# Mutating a minibinder against a Blautia recombinase

A helical isoleucine stands out on this target, a tyrosine-type recombinase/integrase from Blautia: every helix of the starting 70-residue minibinder reaches it. Nearby lie tyrosines and leucines, then a more polar stretch of histidines and arginines.

Target sequence: MPPSPDDVKRFLLASEKPKVRLAISMLYATGMRLDELCHLRCADIIHSSMKIYIRHSKNHSDRYVPLTESIWQMILDYWYTFPAPERPREWLFTQQTRLDHPMDKQWIQREVLLLRRSLGMDSRISAHSFRHAYATRCYENGMDLLTLKAYLGHSSINSTCIYVRLAASYKEGFVNPFDQLEGGM

Starting binder: MSEAVRRLTLAFIDFEADRDERGEPDDISPVELFERFGEYLRARGLFRDENDPIVQVFRRLFREFRRESQ

The predicted pose of the binder on its target:
């Protein structure tokens, strides 16, 4: 089971480091993989079109996901916590003093583990759990399954067949376009 | 609206998330993937018994995939 919305709020309220708080928020808001988050480039956050371009070199699952204004504001707030010469440039998330190095995946995994333990939460919760929670909540909120699959970067054609069948099983009220012709037949 | 289809879909989302976290390759057939999903459902106890409506939905979809995989 993914963490509940209340659990996610508790993680966010307990995180004292702005980098960790923003990282968790973005995993939950976009569903990107942790590796993708660590390598997210400032240039790929596109406020003018309200999109984030997610790069994934391993299986060609690059994609755009929606950017929300609230996440955009959190990114700005984070960026402005730095003195100007130390602000992120290429990578949004950097190693402490090394702007040319993306955040270490193991470091953020450890930070989430420490938060989980301090909150007394289920031992199975990890940084990946926020991506899982994104998927579950989006489906519960009515997101189309093929859209969800695309946003998650699931490029497998074979799993698409199952998603299509599940989506078709849920559909009611199929209307044949022939029956929609004006004037009838 | 079928609650059984909703329950099965949420279980499939969970199943795919678990596979993604483990880095499972995606070159298996839809039939084989659905077989593994069925094993996941049993292992996680995601239905009450053989009369649970999600079992009926699962079996219907599985039969369709098996016929298509000739």
């Amino acid at each position: 089971m993914p963490p509940s919305p209340d659990d996610v709020k508790r993680f966010l309220l307990a995180s004292e480091k702005p980098k960790v708080r923003l990282a968790i928020s973005m995993l939950y808001a976009t569903g990107m993989r942790l590796d993708e988050l660590c390598h997210l480039r400032c240039a790929d956050i596109i406020h003018s079109s309200m999109k984030i371009y997610i790069r994934h070199s391993k299986n060609h699952s690059d994609r755009y996901v929606p950017l929300t204004e609230s996440i955009w504001q959190m990114i700005l707030d984070y960026w402005y916590t730095f003195p100007a010469p130390e602000r992120p440039r290429e990578w949004l998330f950097t190693q402490q003093t090394r702007l040319d190095h993306p955040m270490d995946k193991q470091w953020i995994q450890r930070e989430v583990l420490l938060l989980r333990r301090s909150l007394g939460m289920d031992s199975r919760i990890s940084a990946h759990s926020f991506r899982h929670a994104y998927a579950t909540r989006c489906y519960e909120n009515g997101m189309d399954l093929l859209t969800l699959k695309a946003y998650l970067g699931h490029s497998s054609i074979n799993s698409t067949c199952i998603y299509v069948r599940l989506a078709a099983s849920y559909k009611e009220g199929f209307v044949n376009p022939f029956d929609q012709l004006e004037g009838g037949m | 609206m079928s609650e059984a289809v909703r329950r099965l879909t949420l279980a499939f989302i969970d199943f795919e998330a678990d596979r993604d976290e483990r880095g499972e390759p995606d070159d298996i057939s839809p039939v084989e993937l659905f077989e593994r999903f069925g094993e996941y459902l049993r292992a996680r106890g995601l239905f009450r018994d053989e009369n649970d409506p999600i079992v009926q939905v699962f079996r219907r979809l599985f039969r369709e995939f098996r016929r298509e995989s000739q």

Nothing here has been assayed, so all structures and effects on binding are computed predictions. Each variant mutates the binder and is compared with the baseline, the best design so far.

## L61F

What is the net effect of L61F on binding? None is predicted, and the baseline stays.

Leu61, in the binder's third helix, only grazes the target's Arg165, Leu166 and Ser169. Phenylalanine is large enough to rest against them, but the added contact brings no evident benefit.

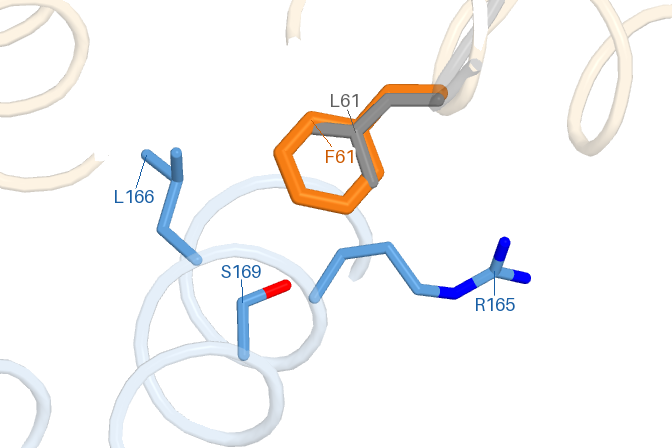
L61F, with the old side chain gray, the new one orange, and target residues Arg165, Leu166 and Ser169 blue. Only one of the repeated predictions is pictured each time, with dashes for its possible hydrogen bonds; the text goes by what most predictions agree on, which may be fewer bonds.

## E21D

If the binder carries E21D, does binding get stronger? No, predicted binding stays about the same, so Glu21 remains.

In the first helix, Glu21 hydrogen-bonds to the target's Ser126 and lies against His128. The shorter aspartate bonds to the target's His128 and His132 instead, while other contacts shift. The two polar arrangements seem to be worth about the same.

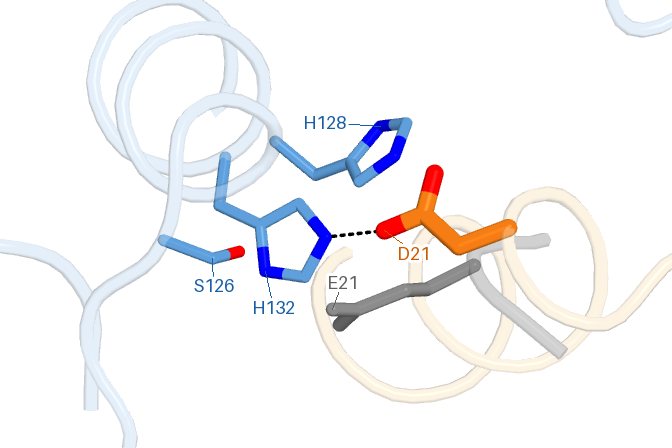
E21D beside target residues Ser126, His128 and His132.

## T9F

What would you expect from T9F? Expect weaker binding; the mutation is dropped.

Thr9, in the first helix, fits against the target's Tyr139 and Leu145. With phenylalanine, the binder cannot be placed reliably, so there are no new contacts to interpret. The ring may be too bulky for this space.

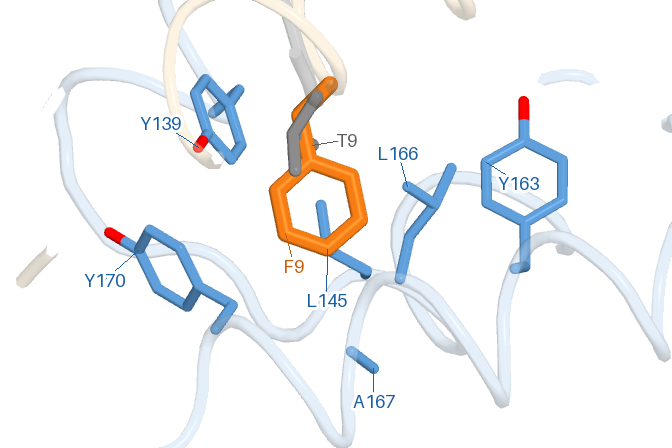
T9F among target residues including Tyr139, Leu145, Tyr163 and Leu166.

## R6Y

Does R6Y push affinity up or down? Neither, by prediction, and Arg6 stays.

This first-helix arginine skims the target's Tyr139 and Glu140. Tyrosine settles against Tyr139 but gives up a positive charge near Glu140, so small effects may cancel.

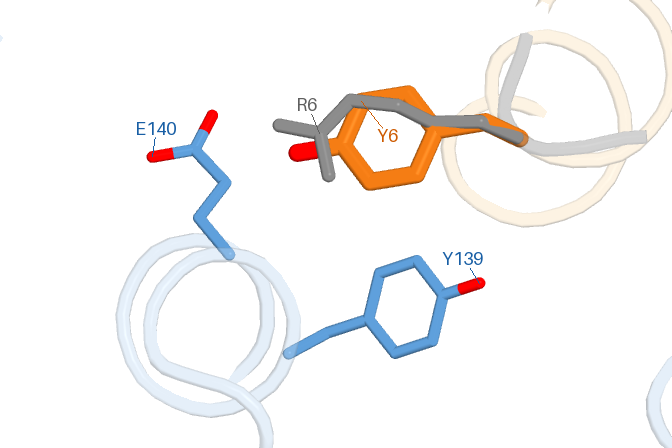
R6Y with target residues Tyr139 and Glu140.

## P30H

Would P30H tighten or loosen the grip on the target? It is predicted to tighten it, and this variant becomes the baseline.

Pro30, early in the second helix, touches the target's Asn158. Histidine keeps that contact and extends to Cys161 and Ile162. Elsewhere, binder Glu16 gains a hydrogen bond to target Ser159, and binder Phe65 leaves Cys161. The gain plausibly comes from the histidine ring covering surface that compact proline cannot reach.

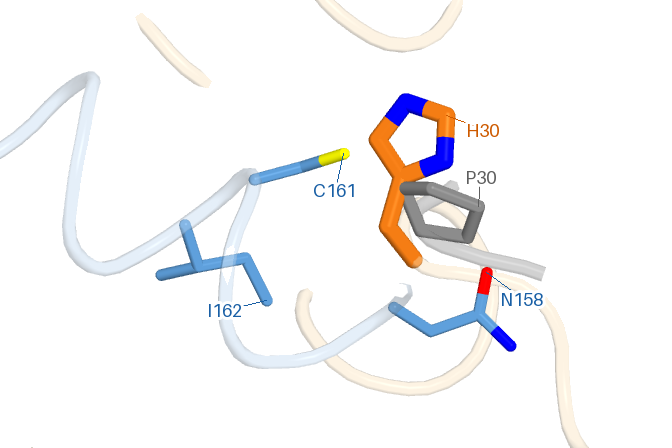
P30H beside target residues Asn158, Cys161 and Ile162.

## E16S

What is the net effect of altering the baseline with E16S? No net change is computed, so Glu16 is retained.

Serine, much shorter, loses the first helix's hydrogen bond to target Ser159 and hardly reaches His154 or Tyr163. Binder Asp20 and Asp26 gain hydrogen bonds to target His154 and Asn59, respectively, which may compensate.

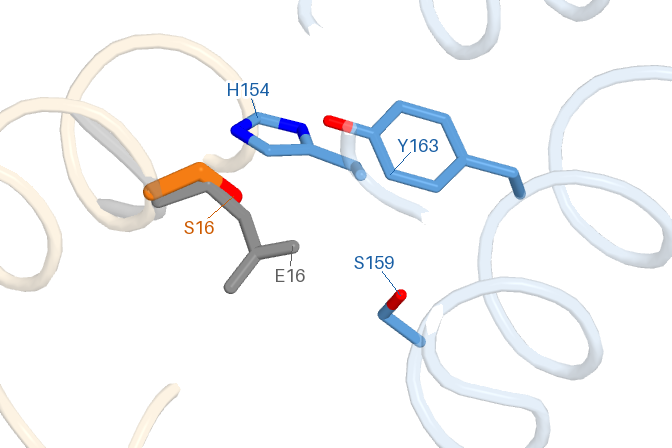
E16S with target residues His154, Ser159 and Tyr163.

## S29N

Would a binder carrying S29N bind more strongly? No, modelled binding holds level, and the baseline stands.

Serine and asparagine alike only brush the target's Asn158 from this loop position. Exchanging small polar residues here leaves the interface much as it is.

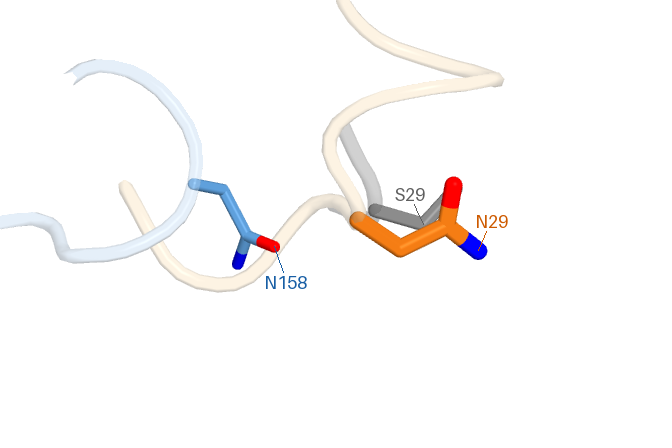
S29N near target residue Asn158.

## R44Q

What should you expect if R44Q is applied? Expect roughly unchanged binding, with Arg44 left in place.

This second-helix arginine sits near the target's Arg124, another positive charge. Glutamine removes that pairing and makes little contact itself. Any repulsion is probably mild, perhaps screened by water.

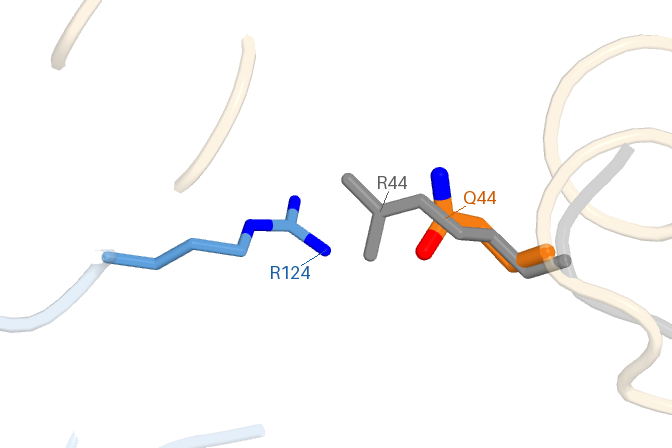
R44Q near target residue Arg124.

## T9D

Does T9D move affinity up or down? In neither direction, the prediction suggests, so Thr9 stays.

Aspartate still lies against the target's Tyr139 and Leu145 and adds a hydrogen bond to Tyr139. Among other shifts, binder Ile13 gains target Leu145 and Leu148, while binder His30 loses target Ile162. Taken with T9F, this suggests that position 9 tolerates charge more readily than bulk.

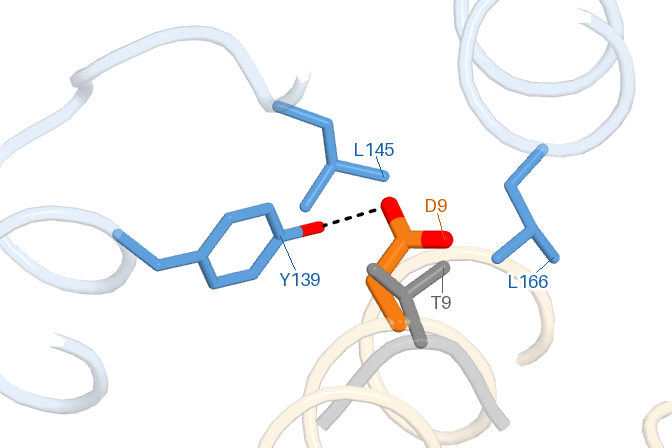
T9D with target residues Tyr139, Leu145 and Leu166.

## F12W

Would F12W tighten or loosen the binder's hold? The computed hold tightens, and Trp12 joins His30 in the baseline.

From the first helix, Phe12 presses against the target's Ile162, Tyr163 and Leu166. Tryptophan has the same partners, and its broader ring probably covers this hydrophobic patch more fully. The improvement comes even though binder Glu16 loses its hydrogen bond to target Ser159.

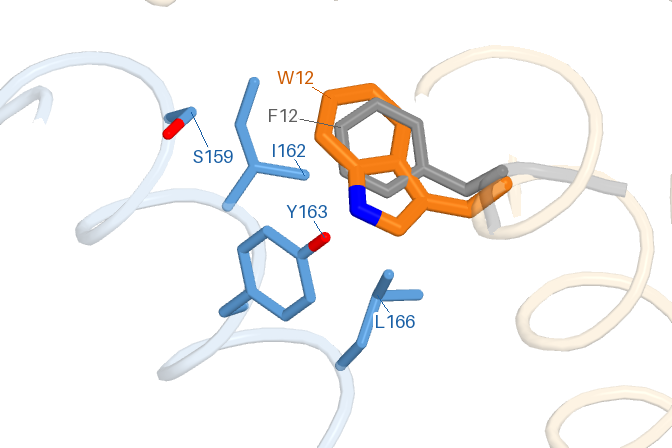
F12W among target residues Ser159, Ile162, Tyr163 and Leu166.

## L61I and F62Y

What is the net effect of L61I together with F62Y? Predicted binding is essentially unchanged, and neither is kept.

In the third helix, isoleucine leans on the target's Arg165 just as Leu61 now does. Position 62 makes no lasting target contact with either ring. A new backbone hydrogen bond between binder His30 and target Asn158 makes no evident difference.

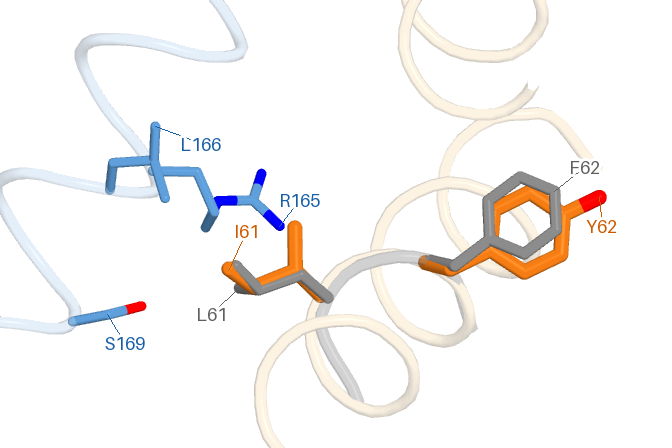
L61I and F62Y with target residues Arg165, Leu166 and Ser169.

## I13M and S29R

If the binder carries I13M and S29R, does binding strengthen? No, it is predicted to weaken greatly, and both are discarded.

Methionine keeps the first-helix contacts of Ile13 with the target's Ala135 and Tyr139. Arginine in the loop, like serine, scarcely meets target Asn158. Backbone hydrogen bonds even appear elsewhere, so the contacts do not explain the loss. Flexible methionine may fit less snugly than branched isoleucine, but neither mutation is tried alone.

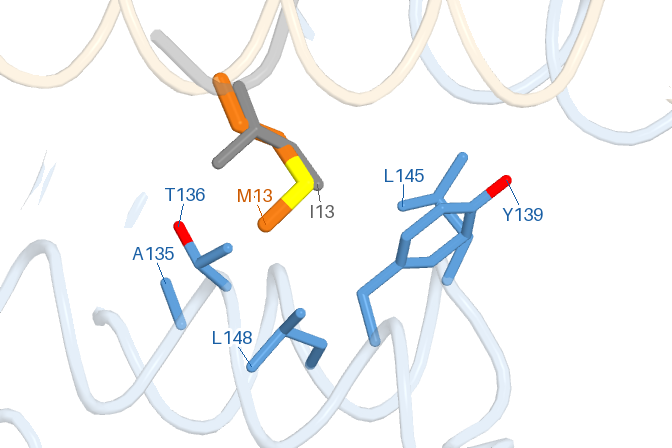
I13M among target residues Ala135, Thr136, Tyr139, Leu145 and Leu148.

## E21R

What would you expect from E21R? Expect about the same binding, and no change of baseline.

Arginine gives up the hydrogen bond to target Ser126 but still rests on His128. Since both shortening and charge reversal are tolerated, position 21 appears to depend little on that bond.

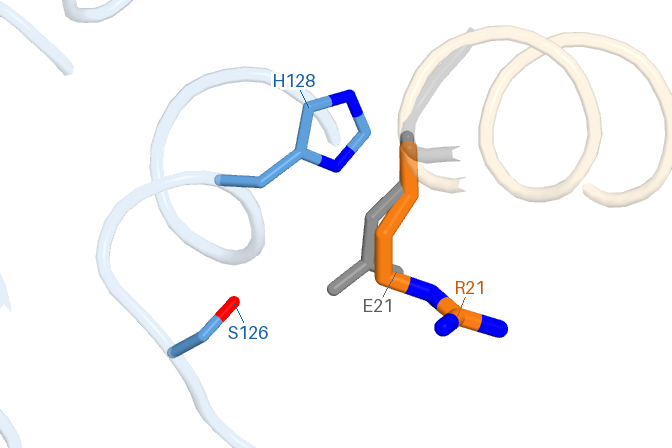
E21R beside target residues Ser126 and His128.

## L33E

Does L33E send affinity up or down? Down, according to the prediction, so Leu33 remains.

This second-helix leucine touches the target's Ser159 and Ile162, whereas glutamate retains only Ile162. Binder Glu16 also shifts from target Tyr163 to His154. The likely cost is holding a carboxylate, which prefers water, against a hydrophobic side chain.

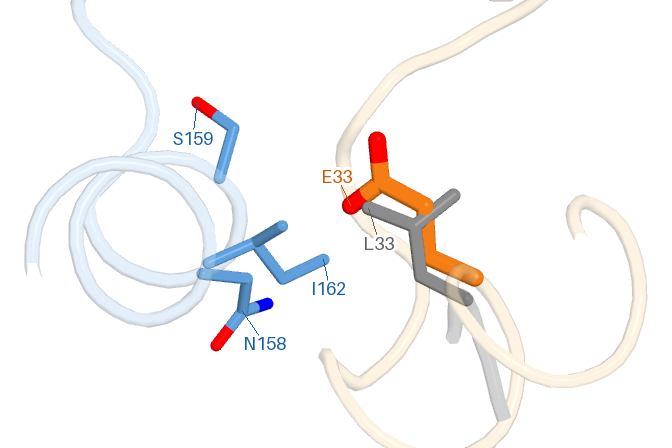
L33E with target residues Asn158, Ser159 and Ile162.

## L61I

Would L61I alone tighten or loosen the grip? Neither is predicted, and Leu61 stays.

Contact with target Arg165 persists, and binder His30 again gains its backbone bond to target Asn158. Leucine, isoleucine and phenylalanine all seem to serve similarly at position 61.

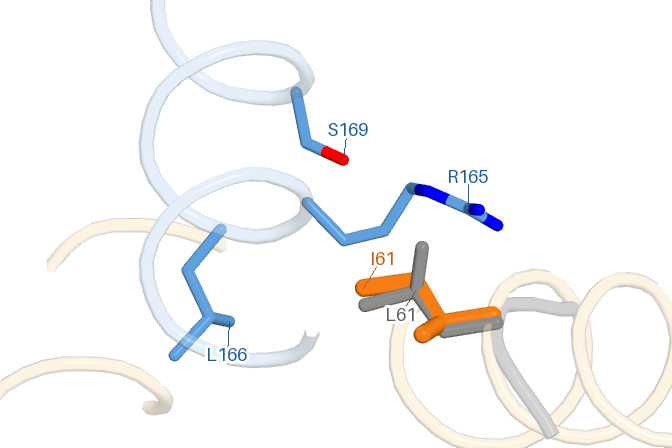
L61I beside target residues Arg165, Leu166 and Ser169.

## W12F and E16M

What is the net effect of combining W12F with E16M? The modelled effect is negligible, so the baseline holds.

Phenylalanine keeps tryptophan's target partners, while methionine moves position 16 from target Tyr163 to His154. Hydrogen bonds form elsewhere, but binder Asp20 loses its salt bridge to target Arg33. Because reversing F12W should cost something, the even result hints that Met16 makes up the difference.

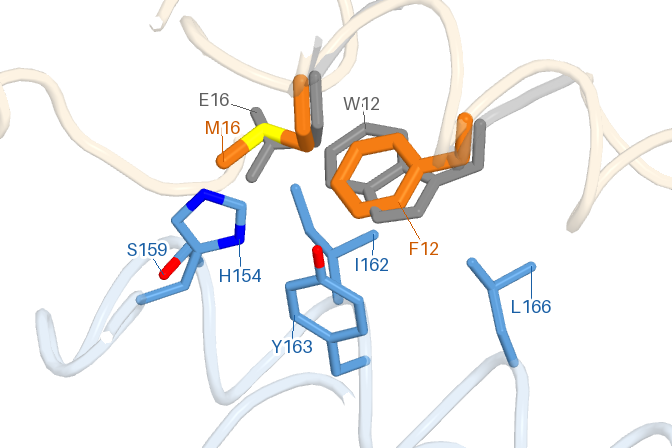
W12F and E16M among target residues His154, Ser159, Ile162, Tyr163 and Leu166.

## E16M and D20E

If the binder carries E16M and D20E, does binding get stronger? Yes, it is predicted to, and both enter the baseline.

Methionine again trades target Tyr163 for His154. One turn along the first helix, Glu20 preserves aspartate's salt bridges to the target's Arg33 and Arg131 and also reaches His128. Binder Ile13 gains target Leu148, binder His30 gains its backbone bond, and binder Asp26 leaves target Ser156. Nonpolar contact with a histidine ring and a longer acidic side chain could both help, but their shares cannot be separated.

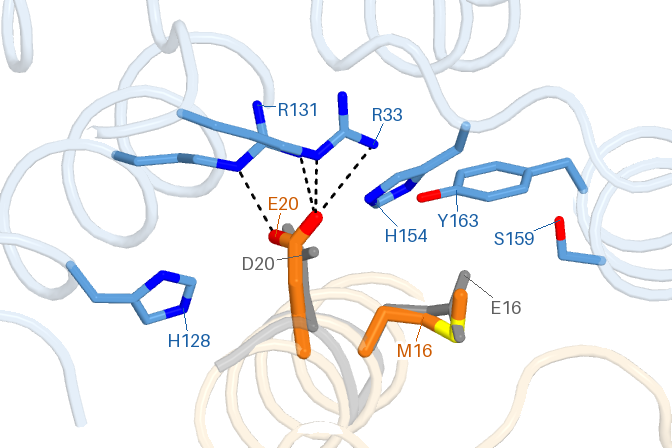
E16M and D20E with target residues including Arg33, His128, Arg131 and His154.

## The design with F12W, E16M, D20E and P30H

The best design overall carries these four mutations. It is predicted to bind far better than the start, and its interface is modelled with confidence.

Final binder: MSEAVRRLTLAWIDFMADREERGEPDDISHVELFERFGEYLRARGLFRDENDPIVQVFRRLFREFRRESQ

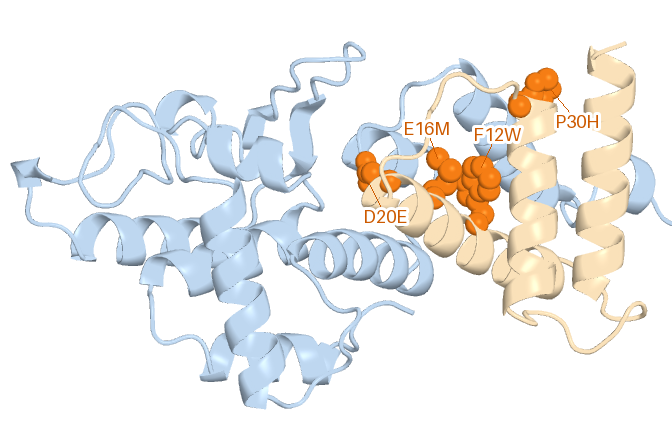
The whole final complex, with the target pale blue, the binder pale orange, and the side chains changed by F12W, E16M, D20E and P30H as orange spheres.

## What this target wants from a binder

The predictions favor generous coverage of the target's Ile162, Tyr163 and Leu166. On the binder, that means a large aromatic at position 12, preferably tryptophan, and histidine over proline at 30. Hydrophobic Leu33, Phe34 and Phe65 complete the cluster around Ile162. Against the target's Tyr139, the predictions favor a small residue at binder position 9 and support keeping Ile13.

In the polar region, they favor binder Met16 and Glu20 together, the first against target His154 and the second bridging Arg33 and Arg131. Binder Asp14 bonds to target His132, and binder Glu64 and Glu68 pair with target Arg165, though no variant probes their importance.

The changes to avoid are a bulky ring at position 9, a negative charge at 33, and the pairing of I13M with S29R. The substitutions tried at 6, 21, 44, 61 and 62 leave predicted binding about level, even when they add a contact.